# Shaping a nanobody against the iron donor protein CyaY

A tryptophan, with its broad double ring, sits among the β-strands of our site on the iron donor protein CyaY from Betaproteobacteria. The binder is a 117-residue nanobody with three binding loops, CDR1 to CDR3.

Target sequence: MMVRRFHDGGSMTETEYLEKIESAFAWIEAQVDGWNQSYDMVIETGRHGPVLETEFESGQKIITNAQAPTQQLWMASQYGAHHFVLTTEGWLDTRGAGLFEQVFASHASRLASVDCAPKGRTEDF

Starting binder: QVQLVESGGGLVQPGGSLRLSCAASRSILGYMYIGWYRQAPGKERESVASHVSSSPPGYADSVKGRFTISRDNAKNTVYLQMNSLKPEDTAVYYCTTDNFRDGEESWGQGTQVTVSS

Predicted complex (target, then binder):
Amino acid sequence: MMVRRFHDGGSMTETEYLEKIESAFAWIEAQVDGWNQSYDMVIETGRHGPVLETEFESGQKIITNAQAPTQQLWMASQYGAHHFVLTTEGWLDTRGAGLFEQVFASHASRLASVDCAPKGRTEDF
Amino acid sequence: QVQLVESGGGLVQPGGSLRLSCAASRSILGYMYIGWYRQAPGKERESVASHVSSSPPGYADSVKGRFTISRDNAKNTVYLQMNSLKPEDTAVYYCTTDNFRDGEESWGQGTQVTVSS
């Protein structure tokens, strides 16, 4: 079965979508700040239009991208690429890997070689 | 949507080498993700090697030091050089790209690699 969309009929307004994307990017930045502090690391975030890059000490990155035409949240690292659609449960991977927060933290943990536990949810930011 | 066609798979003895090719139907120069996955029978598909934006190439731990991803942008082709092959490398290998801008994920049909005595 297809995951349940945030709205019946499948779309947000553009303003709603951009607000959800801003919340997701802010969540990432807060996670990175917390992980840097907890593990004394230098993970850097940078925004470039619809893209947020998260660069780890190795030079490897997690790329997070807003895809307005499809109203998706996209993520990629050397461990794979994921597409998320917003559902009543949050940003859910279209191929069943789970919520964005969990997938992002999983890739970050592998890139940083420590347990990068996620805190909170994107919708709280 | 770009079309991807893998080639170069086959049967090889342990310790051997193969070079896989992935021909794209149009330029993928600006794509932020391009990579190789593999899937053995009864197993989940796993990432093997990738280019992500301007990052250095990334590799699964099981292939690091043995496999090398490369690309020829003039030919719209991505390669996977596989050296020191082991029976556990036996799988169907898929090329994939993800053009974040267009919202399109593209996969090839796969090419079989079999490493057997």
């Amino acid at each position: 079965m297809m995951v349940r969309r945030f709205h019946d009929g499948g779309s947000m307004t553009e303003t709603e979508y951009l607000e959800k994307i801003e919340s997701a990017f802010a969540w990432i930045e807060a996670q990175v700040d917390g992980w840097n502090q907890s593990y004394d690391m230098v993970i850097e975030t940078g925004r470039h239009g619809p893209v947020l890059e998260t660069e780890f000490e190795s030079g490897q990155k997690i790329i997070t991208n807003a895809q307005a035409p499809t109203q998706q949240l996209w993520m990629a690292s050397q461990y794979g690429a994921h597409h998320f659609v917003l559902t009543t449960e949050g940003w859910l991977d279209t191929r069943g890997a789970g919520l964005f927060e969990q997938v992002f933290a999983s890739h970050a943990s592998r890139l940083a070689s420590v347990d990068c536990a996620p805190k909170g949810r994107t919708e709280d930011f | 949507q770009v079309q991807l066609v893998e080639s170069g798979g086959g049967l090889v003895q342990p310790g051997g080498s193969l070079r896989l090719s992935c021909a794209a139907s149009r330029s993928i120069l600006g794509y932020m993700y391009i990579g190789w996955y593999r899937q053995a029978p009864g197993k989940e598909r796993e990432s093997v090697a990738s280019h992500v934006s301007s990052s250095p190439p990334g590799y699964a731990d099981s292939v690091k030091g043995r496999f090398t991803i490369s690309r020829d942008n003039a030919k719209n082709t991505v390669y996977l050089q596989m050296n020191s092959l082991k029976p556990e490398d036996t799988a169907v290998y898929y090329c994939t790209t993800d053009n974040f801008r267009d919202g399109e994920e593209s996969w090839g049909q796969g090419t079989q690699v079999t490493v057997s005595s």

All structures and binding effects here come from computation, with nothing measured. Residues are numbered sequentially along each chain, without an antibody numbering scheme. Each design is compared with the reference, the best binder so far.

## 1. Valine 52 to serine

For valine 52 to serine, predicted binding moves sharply downward. In the reference, this CDR2 valine rests against the target's Ala76 and Ser77, whereas the serine variant cannot be placed reliably. Serine is smaller and polar, so it probably fails to cover that surface. Val52 stays.

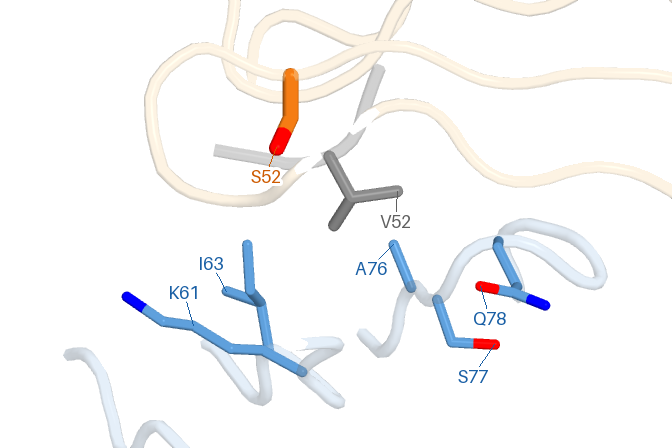
Valine 52 to serine, with the old side chain gray, the new one orange, and target residues, including Ala76 and Ser77, blue. Each close-up shows one of several predicted models, with close polar atoms joined by dashes; the text goes by what most predictions agree on, which may be fewer bonds.

## 2. Serine 50 to arginine

The computed verdict on serine 50 to arginine is greatly reduced binding. Ser50, in CDR2, hydrogen-bonds to the backbone of the target's Gln78. With arginine, no dependable binding arrangement emerges. A hydroxyl can work at close quarters, where a long charged chain may not fit. We keep the serine.

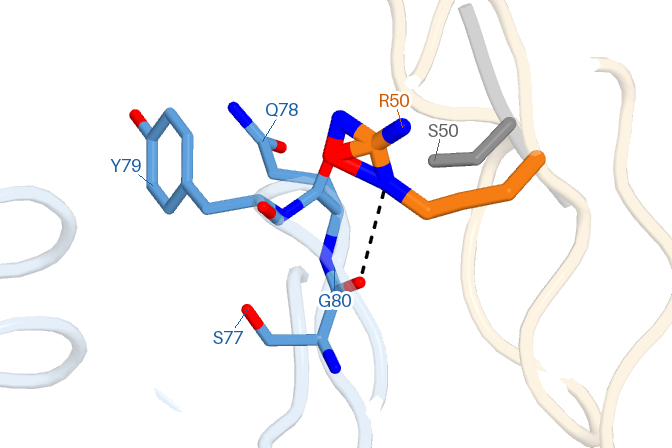
Serine 50 to arginine, near the target's Gln78 and Tyr79.

## 3. Phenylalanine 100 to methionine

Changing phenylalanine 100 to methionine yields a binder predicted to be about equivalent to the reference. The CDR3 phenylalanine touches the target's Ile63, Asn65, Trp74 and Ala76, while its backbone hydrogen-bonds to Asn65 and Gln67. Methionine retains only contact with Asn65. Why that loss costs so little is unclear, and Phe100 remains.

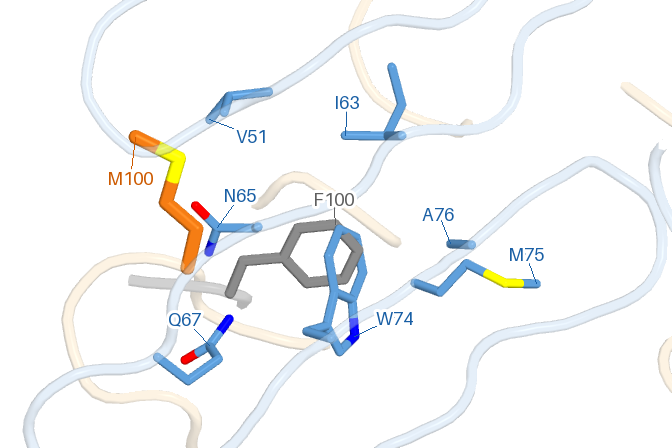
Phenylalanine 100 to methionine, with the target's Ile63, Asn65, Gln67 and Trp74.

## 4. Aspartate 98 to glutamate

Following the edit of aspartate 98 to glutamate, the modelled complex is more stable. Both acids, in CDR3, hydrogen-bond to the target's His83, but aspartate lies against Trp74 and glutamate against Ala81. The extra methylene may let the carboxylate meet the histidine at a better angle. This design becomes the reference.

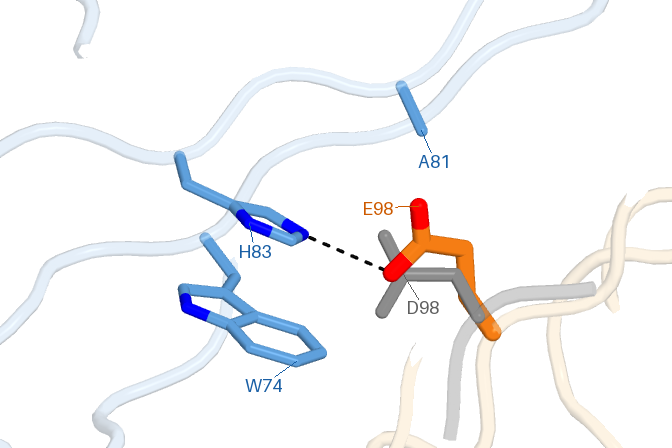
Aspartate 98 to glutamate, beside the target's Trp74, Ala81 and His83.

## 5. Serine 55 to glutamate

The serine 55 to glutamate variant is predicted to be a far worse binder than the reference. Ser55, in CDR2, touches the target's Gln60 and hydrogen-bonds to the backbone of Lys61. The variant's position on the target is uncertain. A nearby lysine might seem to invite an acid, but the serine's partner is its backbone, and glutamate cannot donate a hydrogen bond as a hydroxyl can. The edit is dropped.

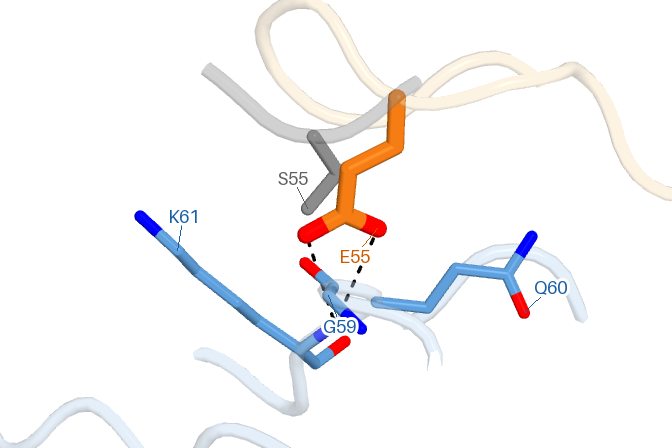
Serine 55 to glutamate, alongside the target's Gly59, Gln60 and Lys61.

## 6. Tyrosine 33 to arginine

With tyrosine 33 changed to arginine, the binder is expected to hold the target more strongly. The CDR1 tyrosine lies over the target's Ala76 and Gly80. Arginine keeps the Gly80 contact and adds hydrogen bonds to the backbone of Ser77 and Gln78. Its guanidinium group is a good donor for exposed carbonyls, which plausibly explains the gain.

Elsewhere, the binder's Ser55 gains a hydrogen bond to the target's Gly59 backbone, and Phe100 loses its backbone bond to Asn65. Arg33 is carried forward.

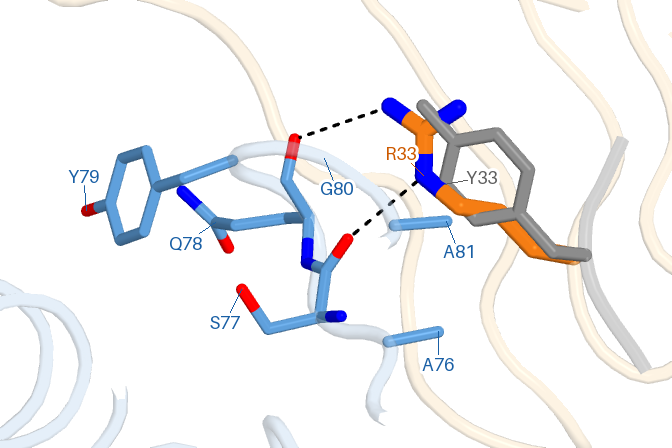
Tyrosine 33 to arginine, with the target's Ala76, Ser77, Gln78 and Gly80.

## 7. Serine 53 to leucine and phenylalanine 100 to histidine

For serine 53 to leucine together with phenylalanine 100 to histidine, predicted binding moves upward. In CDR2, Ser53 only grazes the target's Glu53, Lys61 and Ile63, while leucine settles against Ile63, a natural hydrophobic pairing. His100 keeps the Asn65 contact and the backbone bond to Gln67 but gives up Ile63 and Ala76.

Meanwhile the binder's Met32 gains contact with the target's Trp74, Met75 and Ala76, and Ser55 loses its bond to Gly59. Neither edit is tested alone, so credit belongs to the pair, and both enter the reference.

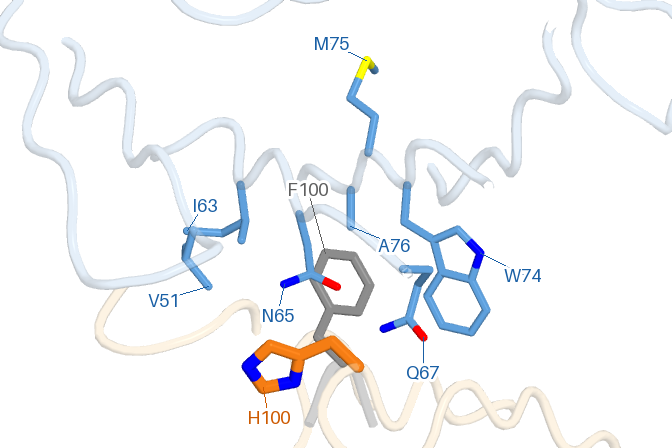
Phenylalanine 100 to histidine, near the target's Ile63, Asn65, Gln67 and Ala76.

## 8. Serine 55 to aspartate

The verdict on serine 55 to aspartate is a steep fall in predicted binding. The serine's hydrogen bond to the target's Lys61 backbone gives way to a complex that cannot be modelled with confidence. Aspartate is shorter than glutamate yet fares similarly, suggesting that the trouble is the charge or the missing hydroxyl more than length. Ser55 is retained.

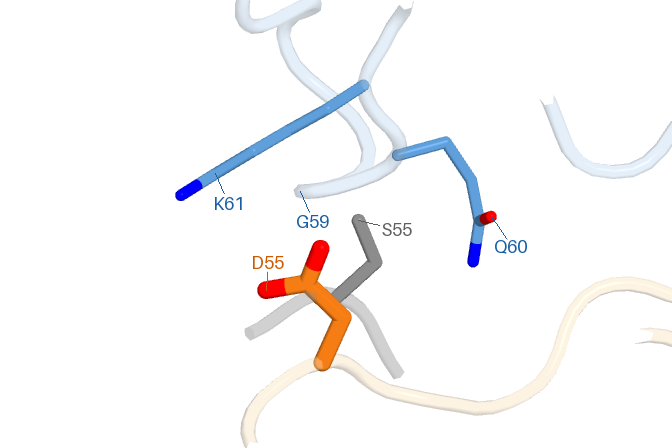
Serine 55 to aspartate, laid onto the earlier design's pose beside the target's Gly59, Gln60 and Lys61.

## 9. Glycine 58 to arginine

Changing glycine 58 to arginine yields a much looser binder in the prediction. This CDR2 glycine merely brushes the target's Gln60 and Gln78, and the arginine variant finds no convincing placement. Light contact does not guarantee spare room: arginine may crowd the interface, or the loop may need glycine's backbone freedom. The glycine stays.

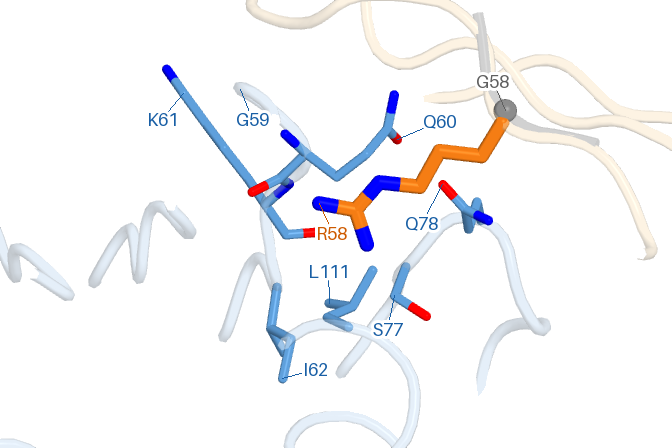
Glycine 58 to arginine, laid onto the earlier design's pose near the target's Gln60 and Gln78.

## 10. Methionine 32 to asparagine

After methionine 32 is changed to asparagine, the computed complex is far less stable. From CDR1, Met32 spreads across the target's Ile63, Asn65, Trp74, Met75 and Ala76. Asparagine leaves the binding geometry unresolved. A short polar amide is probably a poor replacement for a flexible, oily chain on this largely hydrophobic patch. We keep Met32.

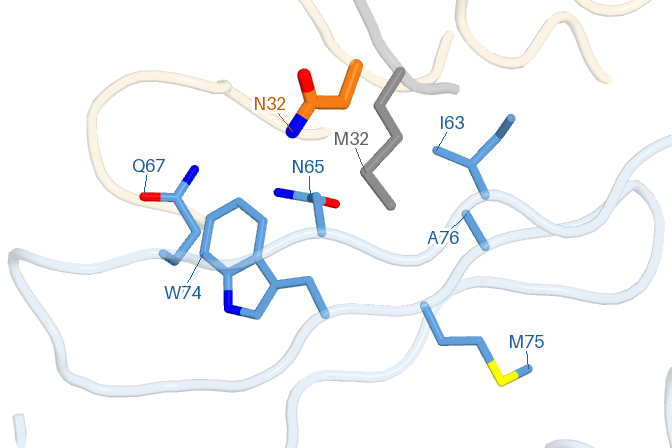
Methionine 32 to asparagine, with the target's Ile63, Asn65, Trp74, Met75 and Ala76.

## 11. Arginine 33 to tyrosine

The arginine 33 to tyrosine variant is modelled as a much worse binder than the reference. Arg33 now touches the target's Ala76 and Gly80 and hydrogen-bonds to the Ser77 backbone. Restoring tyrosine gives no trustworthy complex, although the starting binder accommodated it. The edits at 53 and 100 may have made the interface more dependent on arginine, which stays.

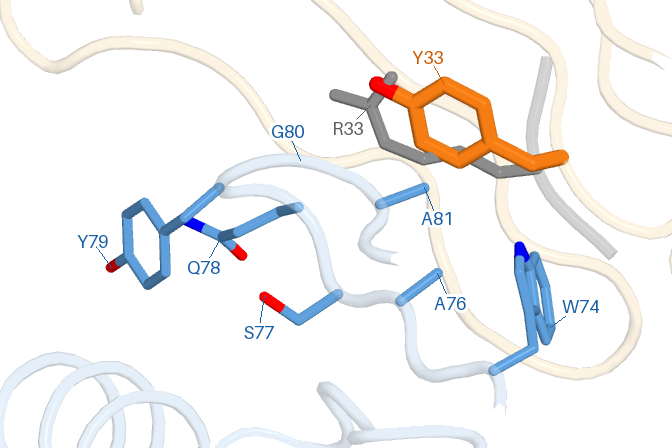
Arginine 33 to tyrosine, beside the target's Ala76, Ser77 and Gly80.

## 12. Histidine 100 to isoleucine

Bearing isoleucine in place of histidine 100, the binder is predicted to bind far less strongly. Both residues touch the target's Asn65 and use their backbone to hydrogen-bond to Gln67, so the contacts do not explain the drop. Hydrophobicity alone is an unlikely cause, since phenylalanine and methionine served earlier. Isoleucine's branching next to the backbone may strain CDR3. His100 remains.

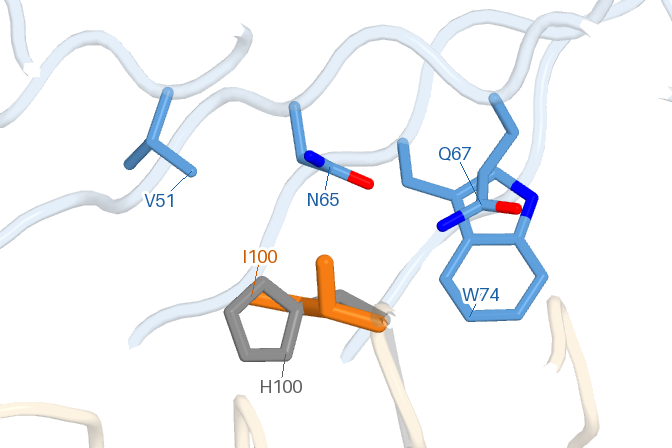
Histidine 100 to isoleucine, near the target's Asn65 and Gln67.

## 13. Serine 54 to lysine

For serine 54 to lysine, the predicted direction of binding is upward. In CDR2, Ser54 hydrogen-bonds to the target's Lys61. The new lysine lies along Lys61, bonds to it through its own backbone, and forms a salt bridge with the target's Glu53. Reaching that acid probably outweighs any repulsion between the two lysines. This design becomes the reference.

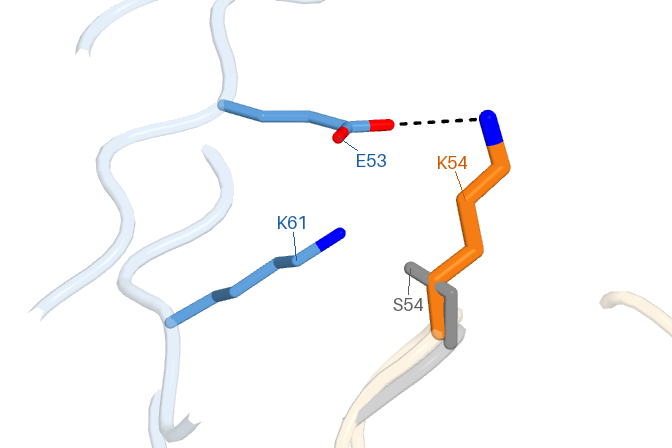
Serine 54 to lysine, with the target's Glu53 and Lys61.

## 14. Serine 55 to alanine and aspartate 102 to arginine

The computed verdict on serine 55 to alanine combined with aspartate 102 to arginine is reduced binding. Here Ser55 only skims the target's Gly59, Gln60 and Lys61, while alanine sits against Lys61. Position 102, in CDR3, makes no lasting target contact with either residue. The lost hydroxyl or the reversed charge could be responsible, and this design cannot separate them. Neither edit is kept.

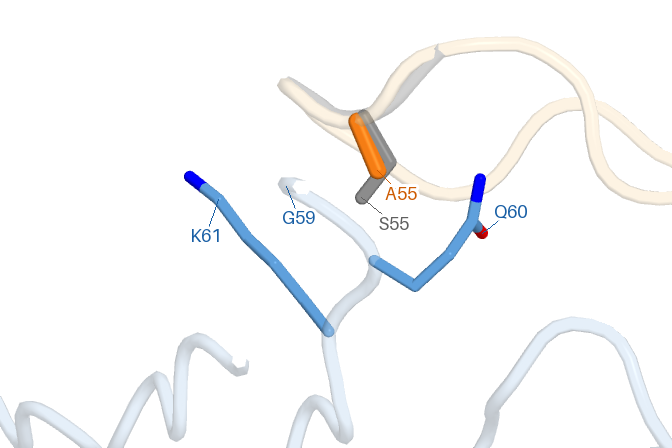
Serine 55 to alanine, alongside the target's Gly59, Gln60 and Lys61.

## 15. Proline 56 to arginine

Changing proline 56 to arginine yields a binder predicted to be much looser. The CDR2 proline rests on the target's Gly59, and its backbone hydrogen-bonds to Gln60. Arginine preserves the bond but loses the Gly59 contact, while the binder's Ser55 comes against Lys61. Proline's ring probably also holds the loop in shape, and we keep it.

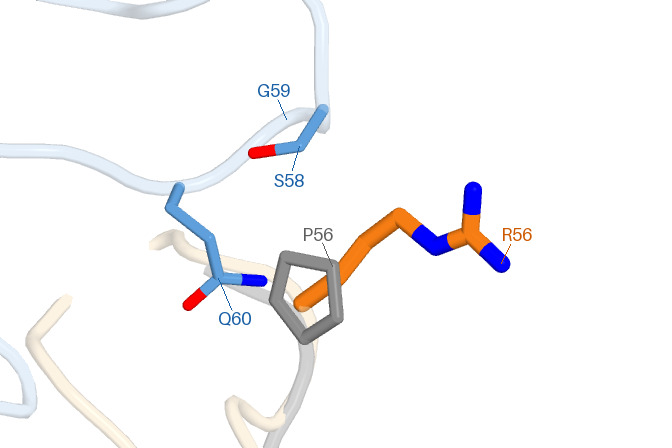
Proline 56 to arginine, near the target's Ser58, Gly59 and Gln60.

## The resulting binder

The best binder overall is design 13, carrying Arg33, Leu53, Lys54, Glu98 and His100. Its predicted binding is far better than that of the starting nanobody, and its interface is modelled with confidence.

Final sequence: QVQLVESGGGLVQPGGSLRLSCAASRSILGYMRIGWYRQAPGKERESVASHVLKSPPGYADSVKGRFTISRDNAKNTVYLQMNSLKPEDTAVYYCTTENHRDGEESWGQGTQVTVSS

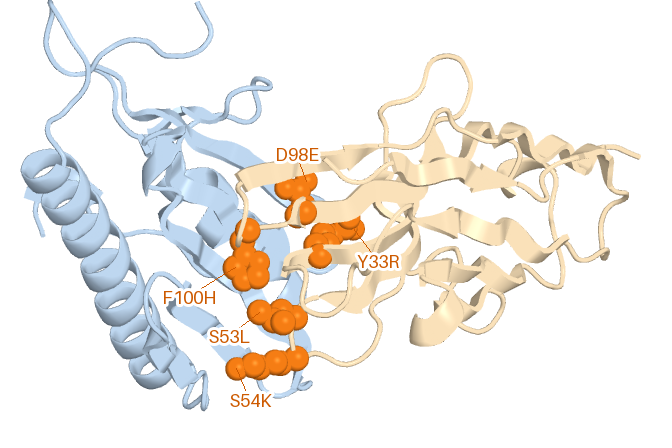
The whole final complex, with the target pale blue, the binder pale orange, and side chains that differ from the start as orange spheres.

## What this target wants

The predictions favor hydrophobic cover on the strands: binder Met32 over the target's Ile63, Trp74 and Ala76, and Val52 against Ser77. They also favor hydrogen bonds to exposed target backbone, from Arg33 to Ser77 and from framework residues Tyr37 and Ser47 to Ala81 and Gln78, respectively.

Charged side chains do well where they reach a partner. The binder's Lys54 pairs with the target's Glu53, Glu98 with His83, and Glu105 with Arg95. The binder's own backbone contributes too, with Pro56 and Pro57 bonding to Gln60, and His100 to Gln67. Histidine at 100 is supported in combination with Leu53, although that leucine has no steady contact in the final model.

The predictions argue against small polar residues at binder positions 32 and 52, acids at 55, arginine at 50, 56 or 58, isoleucine at 100, and a return to tyrosine at 33. In CDR2, they favor keeping the compact serines at 50 and 55, proline at 56 and glycine at 58, with the long positive side chain placed at 54.